Designing a helical minibinder against RuvC

A binder at this site has to cover greasy side chains while giving partners to the charged groups and exposed backbone that lie among them. The target is RuvC, the crossover junction endodeoxyribonuclease of Geobacter sp., and the binder has 72 residues and two helices. All structures and binding effects here come from computer modelling, not measurement.

Target sequence: MIILGIDPGSRKTGYGIISKQGNRLIHVDNGAIFTQSAKDFPERLEKIFTGLSEIIAQYRPEVVAVEDVFLAKNAQSALKLGQARGAAIVAAVNVGLPVHEYTAMQVKQAVVGTGRAEKAQVQQMIKALLNLPEVAQEDASDALAVAICHAHSAGMSALLKGVR

Starting binder: MPFSRLSRAERRATRRLSARAYRRKARQFGAFRRKLRALLRKGLVSRRDARRAYRNQRSMLLLYRRIYRKLQ

Here is the predicted structure of the unmutated complex.
């Protein structure tokens, strides 16, 4: 199962791609979509949509996992982050991909077993889980962590769907 | 070199993290199995869906066990 994880941001949107094969997680790729060249905020949203659409076309993931927005420093930042997140979600929905949302706490709980883990602990566990040669950059780690969270949660989601 | 000493410290910290993560995953799997059996008894989930969920949860537990054992 190929999973695309997304860490939304209006200036930089991170992505991470993994393959779940039995009891193994395989790193496929990671990177970011930069919007610095955009003339205004609507063009930033267009760049996020187009960039993720290209990533989806290239890697053909079966599912998209996105980190949920829970808290932001201020209302303006929260609104911009929500719009960037929306552009990312629409890129997936536009080609018929299922989208799953996870909180930062859920992601940390899934990767290291506690929602109160430090970023460095999460990064080290991602390196171990994906057998990476080096610790991934923070932005890449955030997107990969979301994908790992989905790999853990997929069976639970199917079960909870069956229970109302 | 300072980085090699930090690498050894990071390795020990990762070993402790993997042990805690594996123990938490094992407890979660135990609770999941109990919930799954209850749902099956009540007819609230199909055997097919239950088997799929079980396989996924077991595969993730086995991954964490392998990482824990590798770091010992």

Mutations are always in the binder. Each design is built on the running best and compared with it, beginning with the starting binder.

Binder L39 rests on target L159, and binder Q57 hydrogen-bonds to the backbone of target H152. Would you expect L39->V/Q57->H to loosen the binder's hold? Yes, the predicted hold loosens, and the pair is dropped. Valine touches target V163 instead, while histidine packs against and hydrogen-bonds to H152 without the original backbone bond. Losing that bond may matter, though either mutation could be responsible.

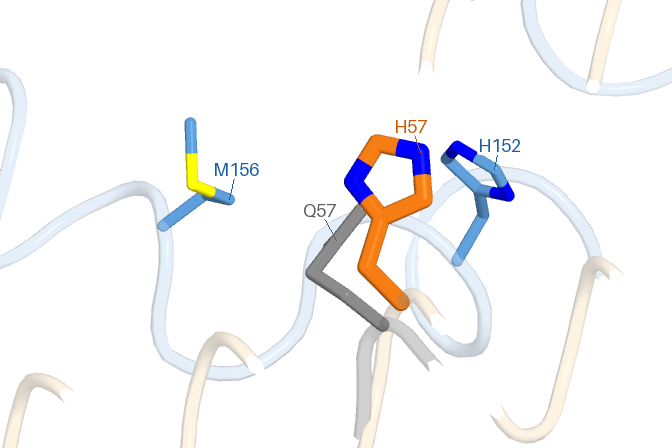
Q57->H beside target H152 and M156, with the old side chain gray, the new one orange and target residues blue. Dashes in these pictures mark polar contacts in a single prediction; only those that persist from model to model count as bonds in the text.

Binder E10 grazes target Q124, and binder R24 lies against target G113 and T114. With E10->N/R24->H, would you call the result a stronger or weaker binder? Neither; predicted binding is comparable, so the start stays. Asparagine hydrogen-bonds to Q124 and histidine contacts target Q109 and G113, but hydrogen bonds lost elsewhere may offset the gains.

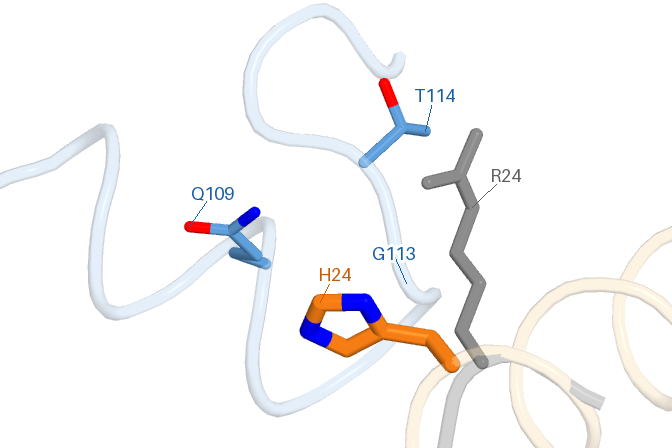
R24->H beside target Q109, G113 and T114.

Binder F32 covers target M156 and L159, while binder N56 hydrogen-bonds to target K20 and the backbone of A151 and H152. Does F32->D/N56->D strengthen binding? No, predicted binding stays about the same, and neither is kept. Binder D56 forms a salt bridge with K20, and D32 touches only M156. A better charge pairing may be balancing poorer hydrophobic cover.

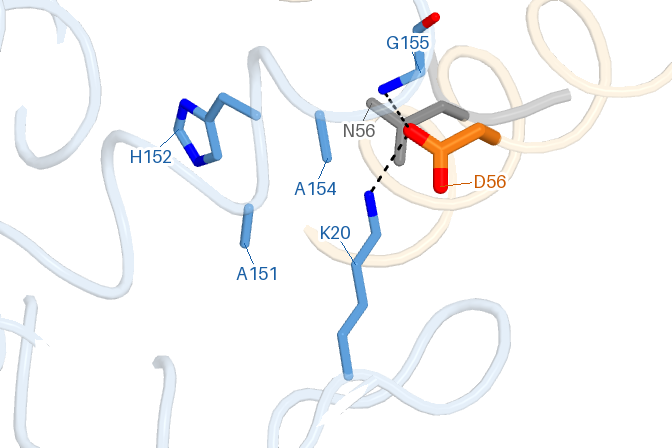
N56->D beside target K20, A151, H152, A154 and G155.

Binder R24 meets target G113 and T114, and binder I67 touches target A128. Would R24->F/I67->L count as affinity-maturing? No, computed affinity stays flat, and the running best stands. Phenylalanine lies on target Q109 and G113, and leucine reaches target L129 as well as A128. Hydrogen bonds lost elsewhere may cancel the added packing.

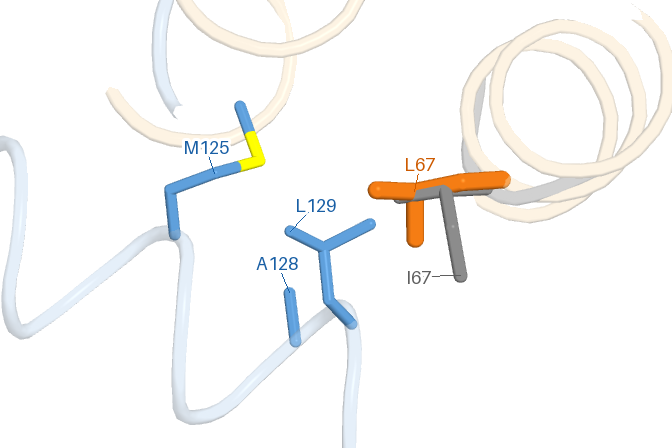
I67->L beside target M125, A128 and L129.

Does R24->T/F32->W, replacing the arginine on target G113 and T114 and the phenylalanine on target M156 and L159, do anything to binding at all? Not really; it is predicted to be neutral and is set aside. Threonine retains only G113, while tryptophan keeps both hydrophobic partners, so the larger ring seems to fit without adding much.

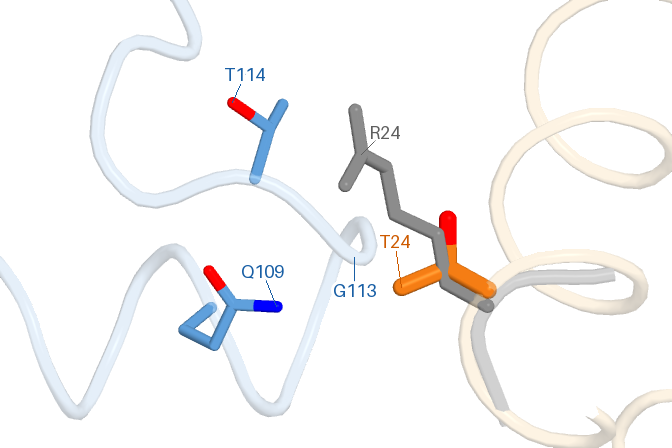
R24->T beside target Q109, G113 and T114.

Binder K25 hydrogen-bonds to target H152 and the A110 backbone. Binder R66 hydrogen-bonds to target N23 and sits near the target's R24. Is binding gained or reduced with K25->T/R66->D? Gained, in the prediction, and this becomes the running best. Threonine still packs against H152, while aspartate has no lasting target contact. Relief of repulsion between the two arginines may help, but the mutations are not tested separately.

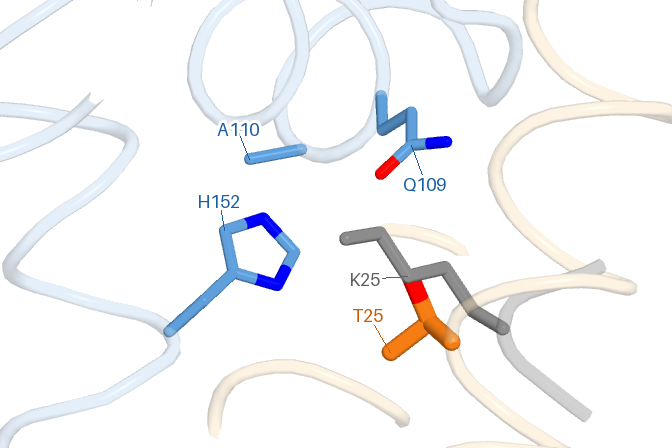
K25->T beside target Q109, A110 and H152.

Binder A21 sits against target V112, and binder L36 against target L159. Would you expect A21->V/L36->I to loosen the hold? Yes, the modelled hold loosens, and both are discarded. Valine adds target G113 and isoleucine keeps L159, but the second helix loses contacts with target M125 and L129. Side chains that branch near the backbone may shift how the helices sit.

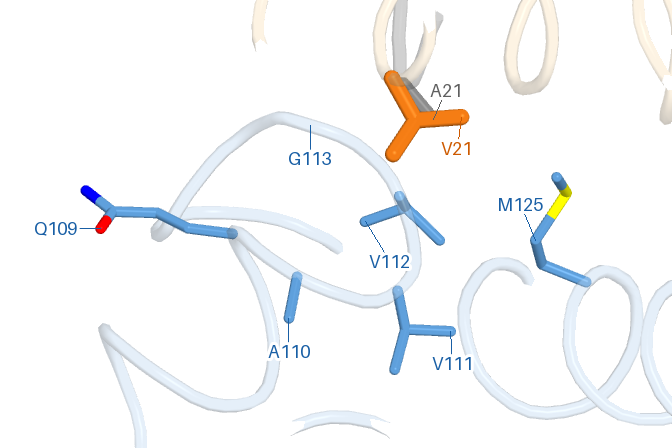
A21->V beside target Q109 through G113 and M125.

Binder R24 now touches target Q109 and G113, while binder Q57 bonds to the backbone of target H152. Would R24->N/Q57->L give a stronger or weaker binder? Far weaker, by prediction, so it is not kept. Asparagine gains hydrogen bonds to Q109, but leucine only brushes target H152 and M156. Since other replacements at binder position 24 are tolerated, the likelier cause is the lost backbone bond, which leucine's side chain cannot supply.

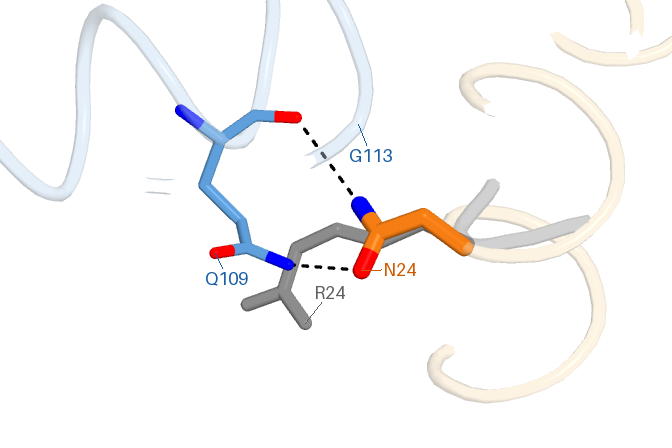
R24->N beside target Q109 and G113.

Binder P2 skims target N131, and binder K35 leans on target M156. Does P2->D/K35->L strengthen binding? No, predicted binding gets much weaker, and the running best stands. Both new residues keep the old contacts. Elsewhere, binder Y64 loses a hydrogen bond to target H152, but the contacts do not explain so large a drop.

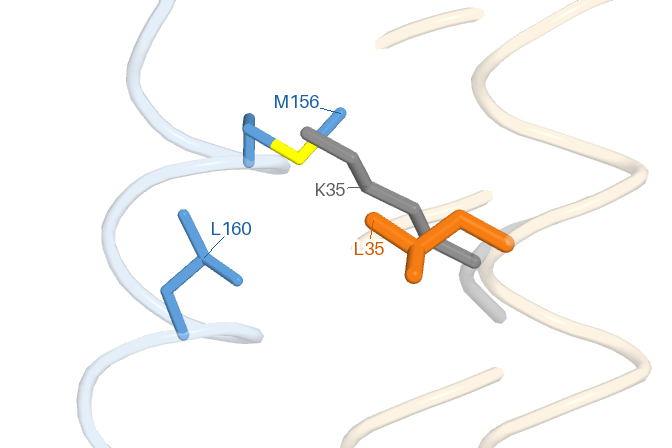
K35->L beside target M156 and L160.

Binder L6 contacts target K127, and binder R24 contacts target Q109 and G113. Would L6->W/R24->Q be considered affinity-maturing? Yes, predicted affinity improves, and both are carried forward. Tryptophan spans target K127 and A128, glutamine keeps the arginine's partners, and binder M1 gains a backbone hydrogen bond with target N131. The broad ring may help settle the binder's opening loop.

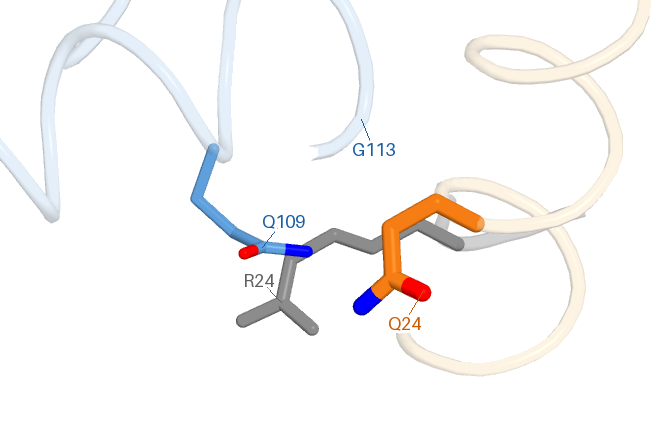
R24->Q beside target Q109 and G113.

Binder Q24 lies on target Q109 and G113, whereas binder R33 has no persistent target contact. Does Q24->F/R33->L do anything to binding? Yes, it slightly strengthens predicted binding, giving a new running best. Phenylalanine keeps the same partners, and leucine stays off the target. A flat ring may suit the backbone around glycine, but the earlier design with F24 shows no gain, so the cause is uncertain.

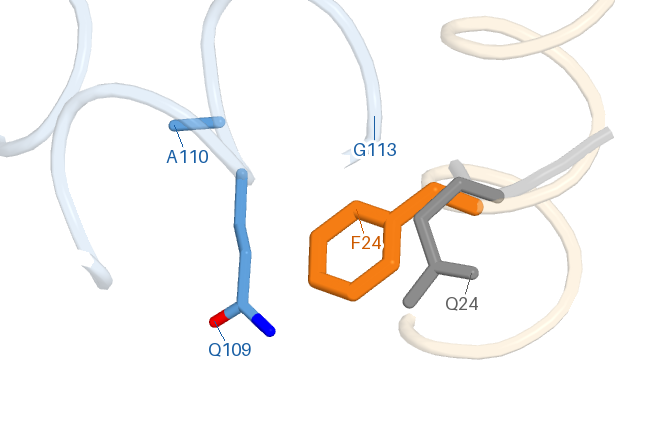
Q24->F beside target Q109, A110 and G113.

Binder N56 hydrogen-bonds to target K20 and touches target G155. Is binding gained or reduced with N56->E? Slightly gained, as modelled, and the mutation joins the running best. Glutamate forms a salt bridge with K20 and packs along target K20, A154 and G155. The shorter aspartate also makes that bridge in an earlier, neutral pair, so reach may matter beyond charge.

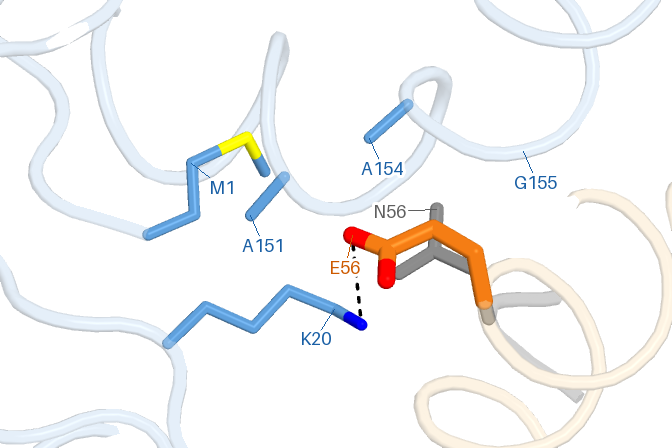
N56->E beside target M1, K20, A151, A154 and G155.

Binder P2 lightly touches target N131, and binder W6 covers target K127 and A128. Would you expect P2->H/W6->N to loosen the hold? Yes, the predicted hold loosens, and the pair is rejected. Neither new residue stays in contact with the target, and binder M1 and F3 lose contacts too. This fits the idea that tryptophan anchors the loop, without isolating it.

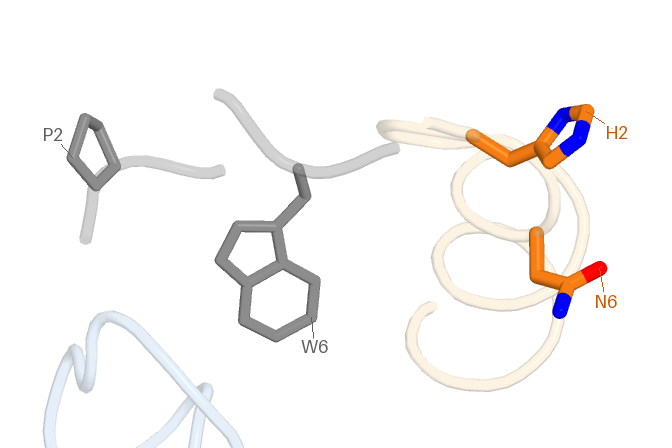
P2->H/W6->N, with the old binder laid onto the new pose and no target residue near enough to draw.

Binder F32 contacts target G155, M156 and L159, and binder L63 contacts target L25 and L129. With F32->M/L63->Y, would you call the binder stronger or weaker? Weaker, in the prediction, so neither is retained. Tyrosine adds hydrogen bonds to the backbone of both target leucines, but methionine keeps only M156, and binder F24 and T25 lose contacts with target H152. Because even aspartate at position 32 is tolerated in an earlier pair, the bulky tyrosine may be disturbing the fit.

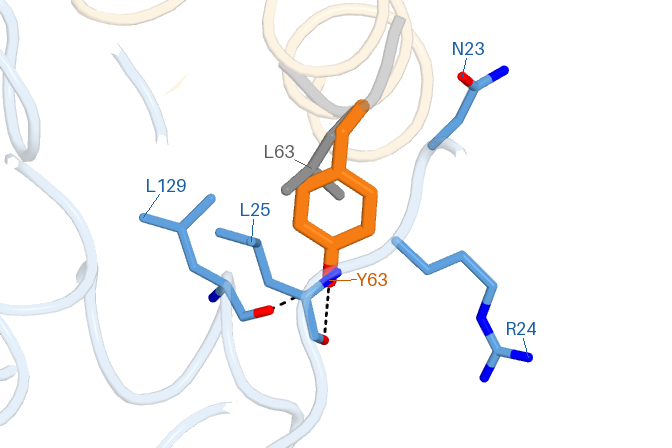
L63->Y beside target N23, R24, L25 and L129.

Binder R5, in the opening loop, has no regular partner on the target. Does R5->N strengthen binding? No, computed binding stays about the same, and arginine remains. Asparagine finds no partner either, which suggests that this side chain contributes little.

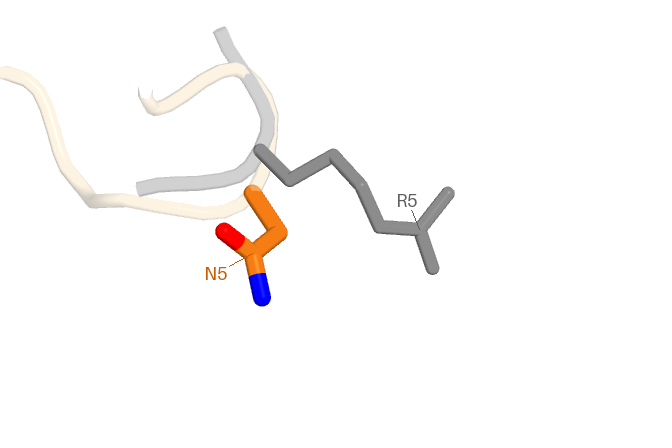
R5->N, with no target residue near enough to draw.

Binder E10 now forms a salt bridge with target K127, and binder K35 rests on target M156. Would E10->Q/K35->I count as affinity-maturing? No, predicted affinity stays flat, and the running best is unchanged. Glutamine only grazes target Q124 and K127, while isoleucine keeps M156. The salt bridge appears dispensable, perhaps because water competes for both charges.

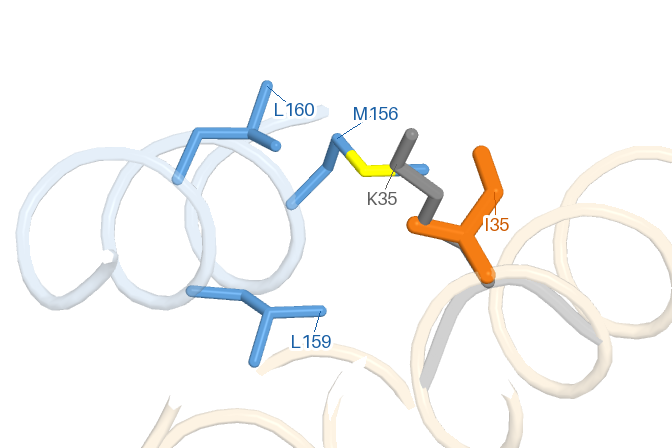
K35->I beside target M156, L159 and L160.

Binder P2 makes only a glancing contact with target N131. Does P2->D alone do anything to binding? Not really; it is neutral as modelled and is not adopted. Aspartate touches N131 just as lightly. This casts suspicion on K35->L in the earlier large loss, though the surrounding sequence has changed and isoleucine is tolerated at position 35.

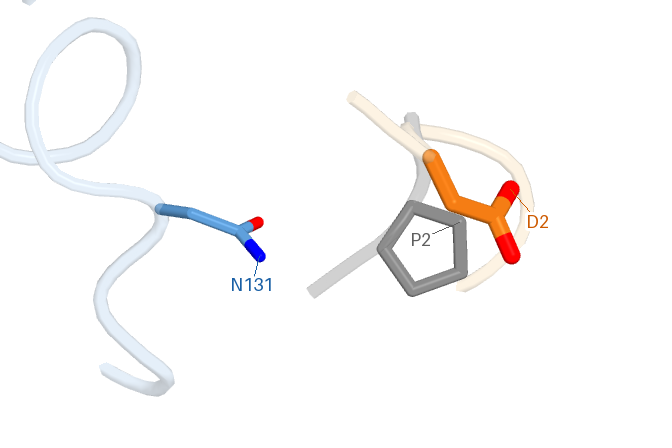
P2->D beside target N131.

Binder F3 touches target A128, and binder E56 pairs with target K20. Is binding gained or reduced with F3->L/E56->H? Neither; predicted binding is about the same, and the running best stays. Leucine hardly reaches A128. Histidine loses the salt bridge but packs against target M1, K20, A154 and G155 and bonds to the A151 backbone, which may compensate.

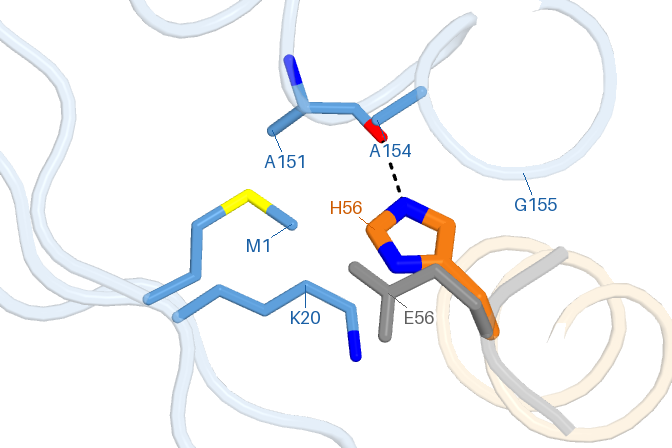
E56->H beside target M1, K20, A151, A154 and G155.

Binder M60 nestles among target K20, L25, A151 and H152. Would you expect M60->T to loosen the hold? No, the predicted hold is essentially unchanged, and methionine stays. Threonine keeps H152 and hydrogen-bonds to K20 and the A151 backbone, apparently trading packing for polar contacts of similar worth.

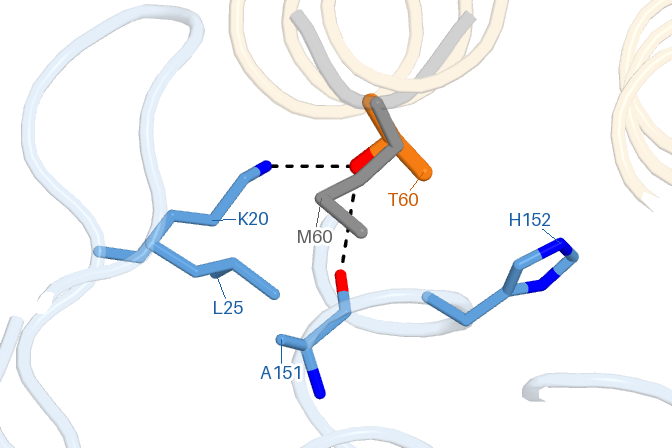
M60->T beside target K20, L25, A151 and H152.

The best design overall carries L6->W/R24->F/K25->T/R33->L/N56->E/R66->D. It is predicted to bind far better than the start, and its interface is modelled with confidence.

Final binder: MPFSRWSRAERRATRRLSARAYRFTARQFGAFLRKLRALLRKGLVSRRDARRAYREQRSMLLLYRDIYRKLQ

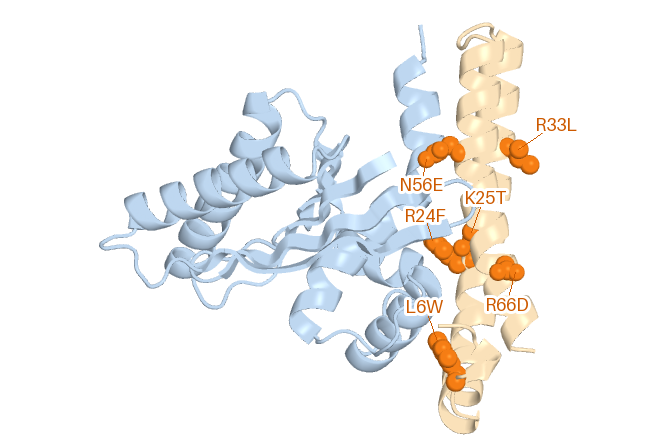
The final complex, with the target pale blue, the binder pale orange and side chains that differ from the start as orange spheres.

The predictions favor hydrophobic cover around a few well-placed polar groups. On the binder's second helix, they favor Q57 for its hydrogen bonds to the target backbone around H152, and a residue at 56 that reaches target K20 and A154, either glutamate or apparently histidine. Binder L63 and I67 cover target L25, A128 and L129, with support from binder Y64, which is never varied. Position 60 accepts methionine or threonine.

In the opening loop, the predictions favor a large aromatic at binder position 6, against target K127 and A128. Along the first helix, they favor a small residue at 21 against target V112, and T25 against target H152, introduced together with D66, which removes a positive charge near the target's R24. Binder F32, L36 and L39 cover target L159, while positions 5, 10 and 24 appear permissive.

The changes to avoid, by predicted binding, are replacing binder Q57, trading W6 for a small polar residue, adding branched side chains at 21 and 36 together, and making F32->M/L63->Y or P2->D/K35->L. Each warning rests on paired mutations, so blame for any single residue remains an inference.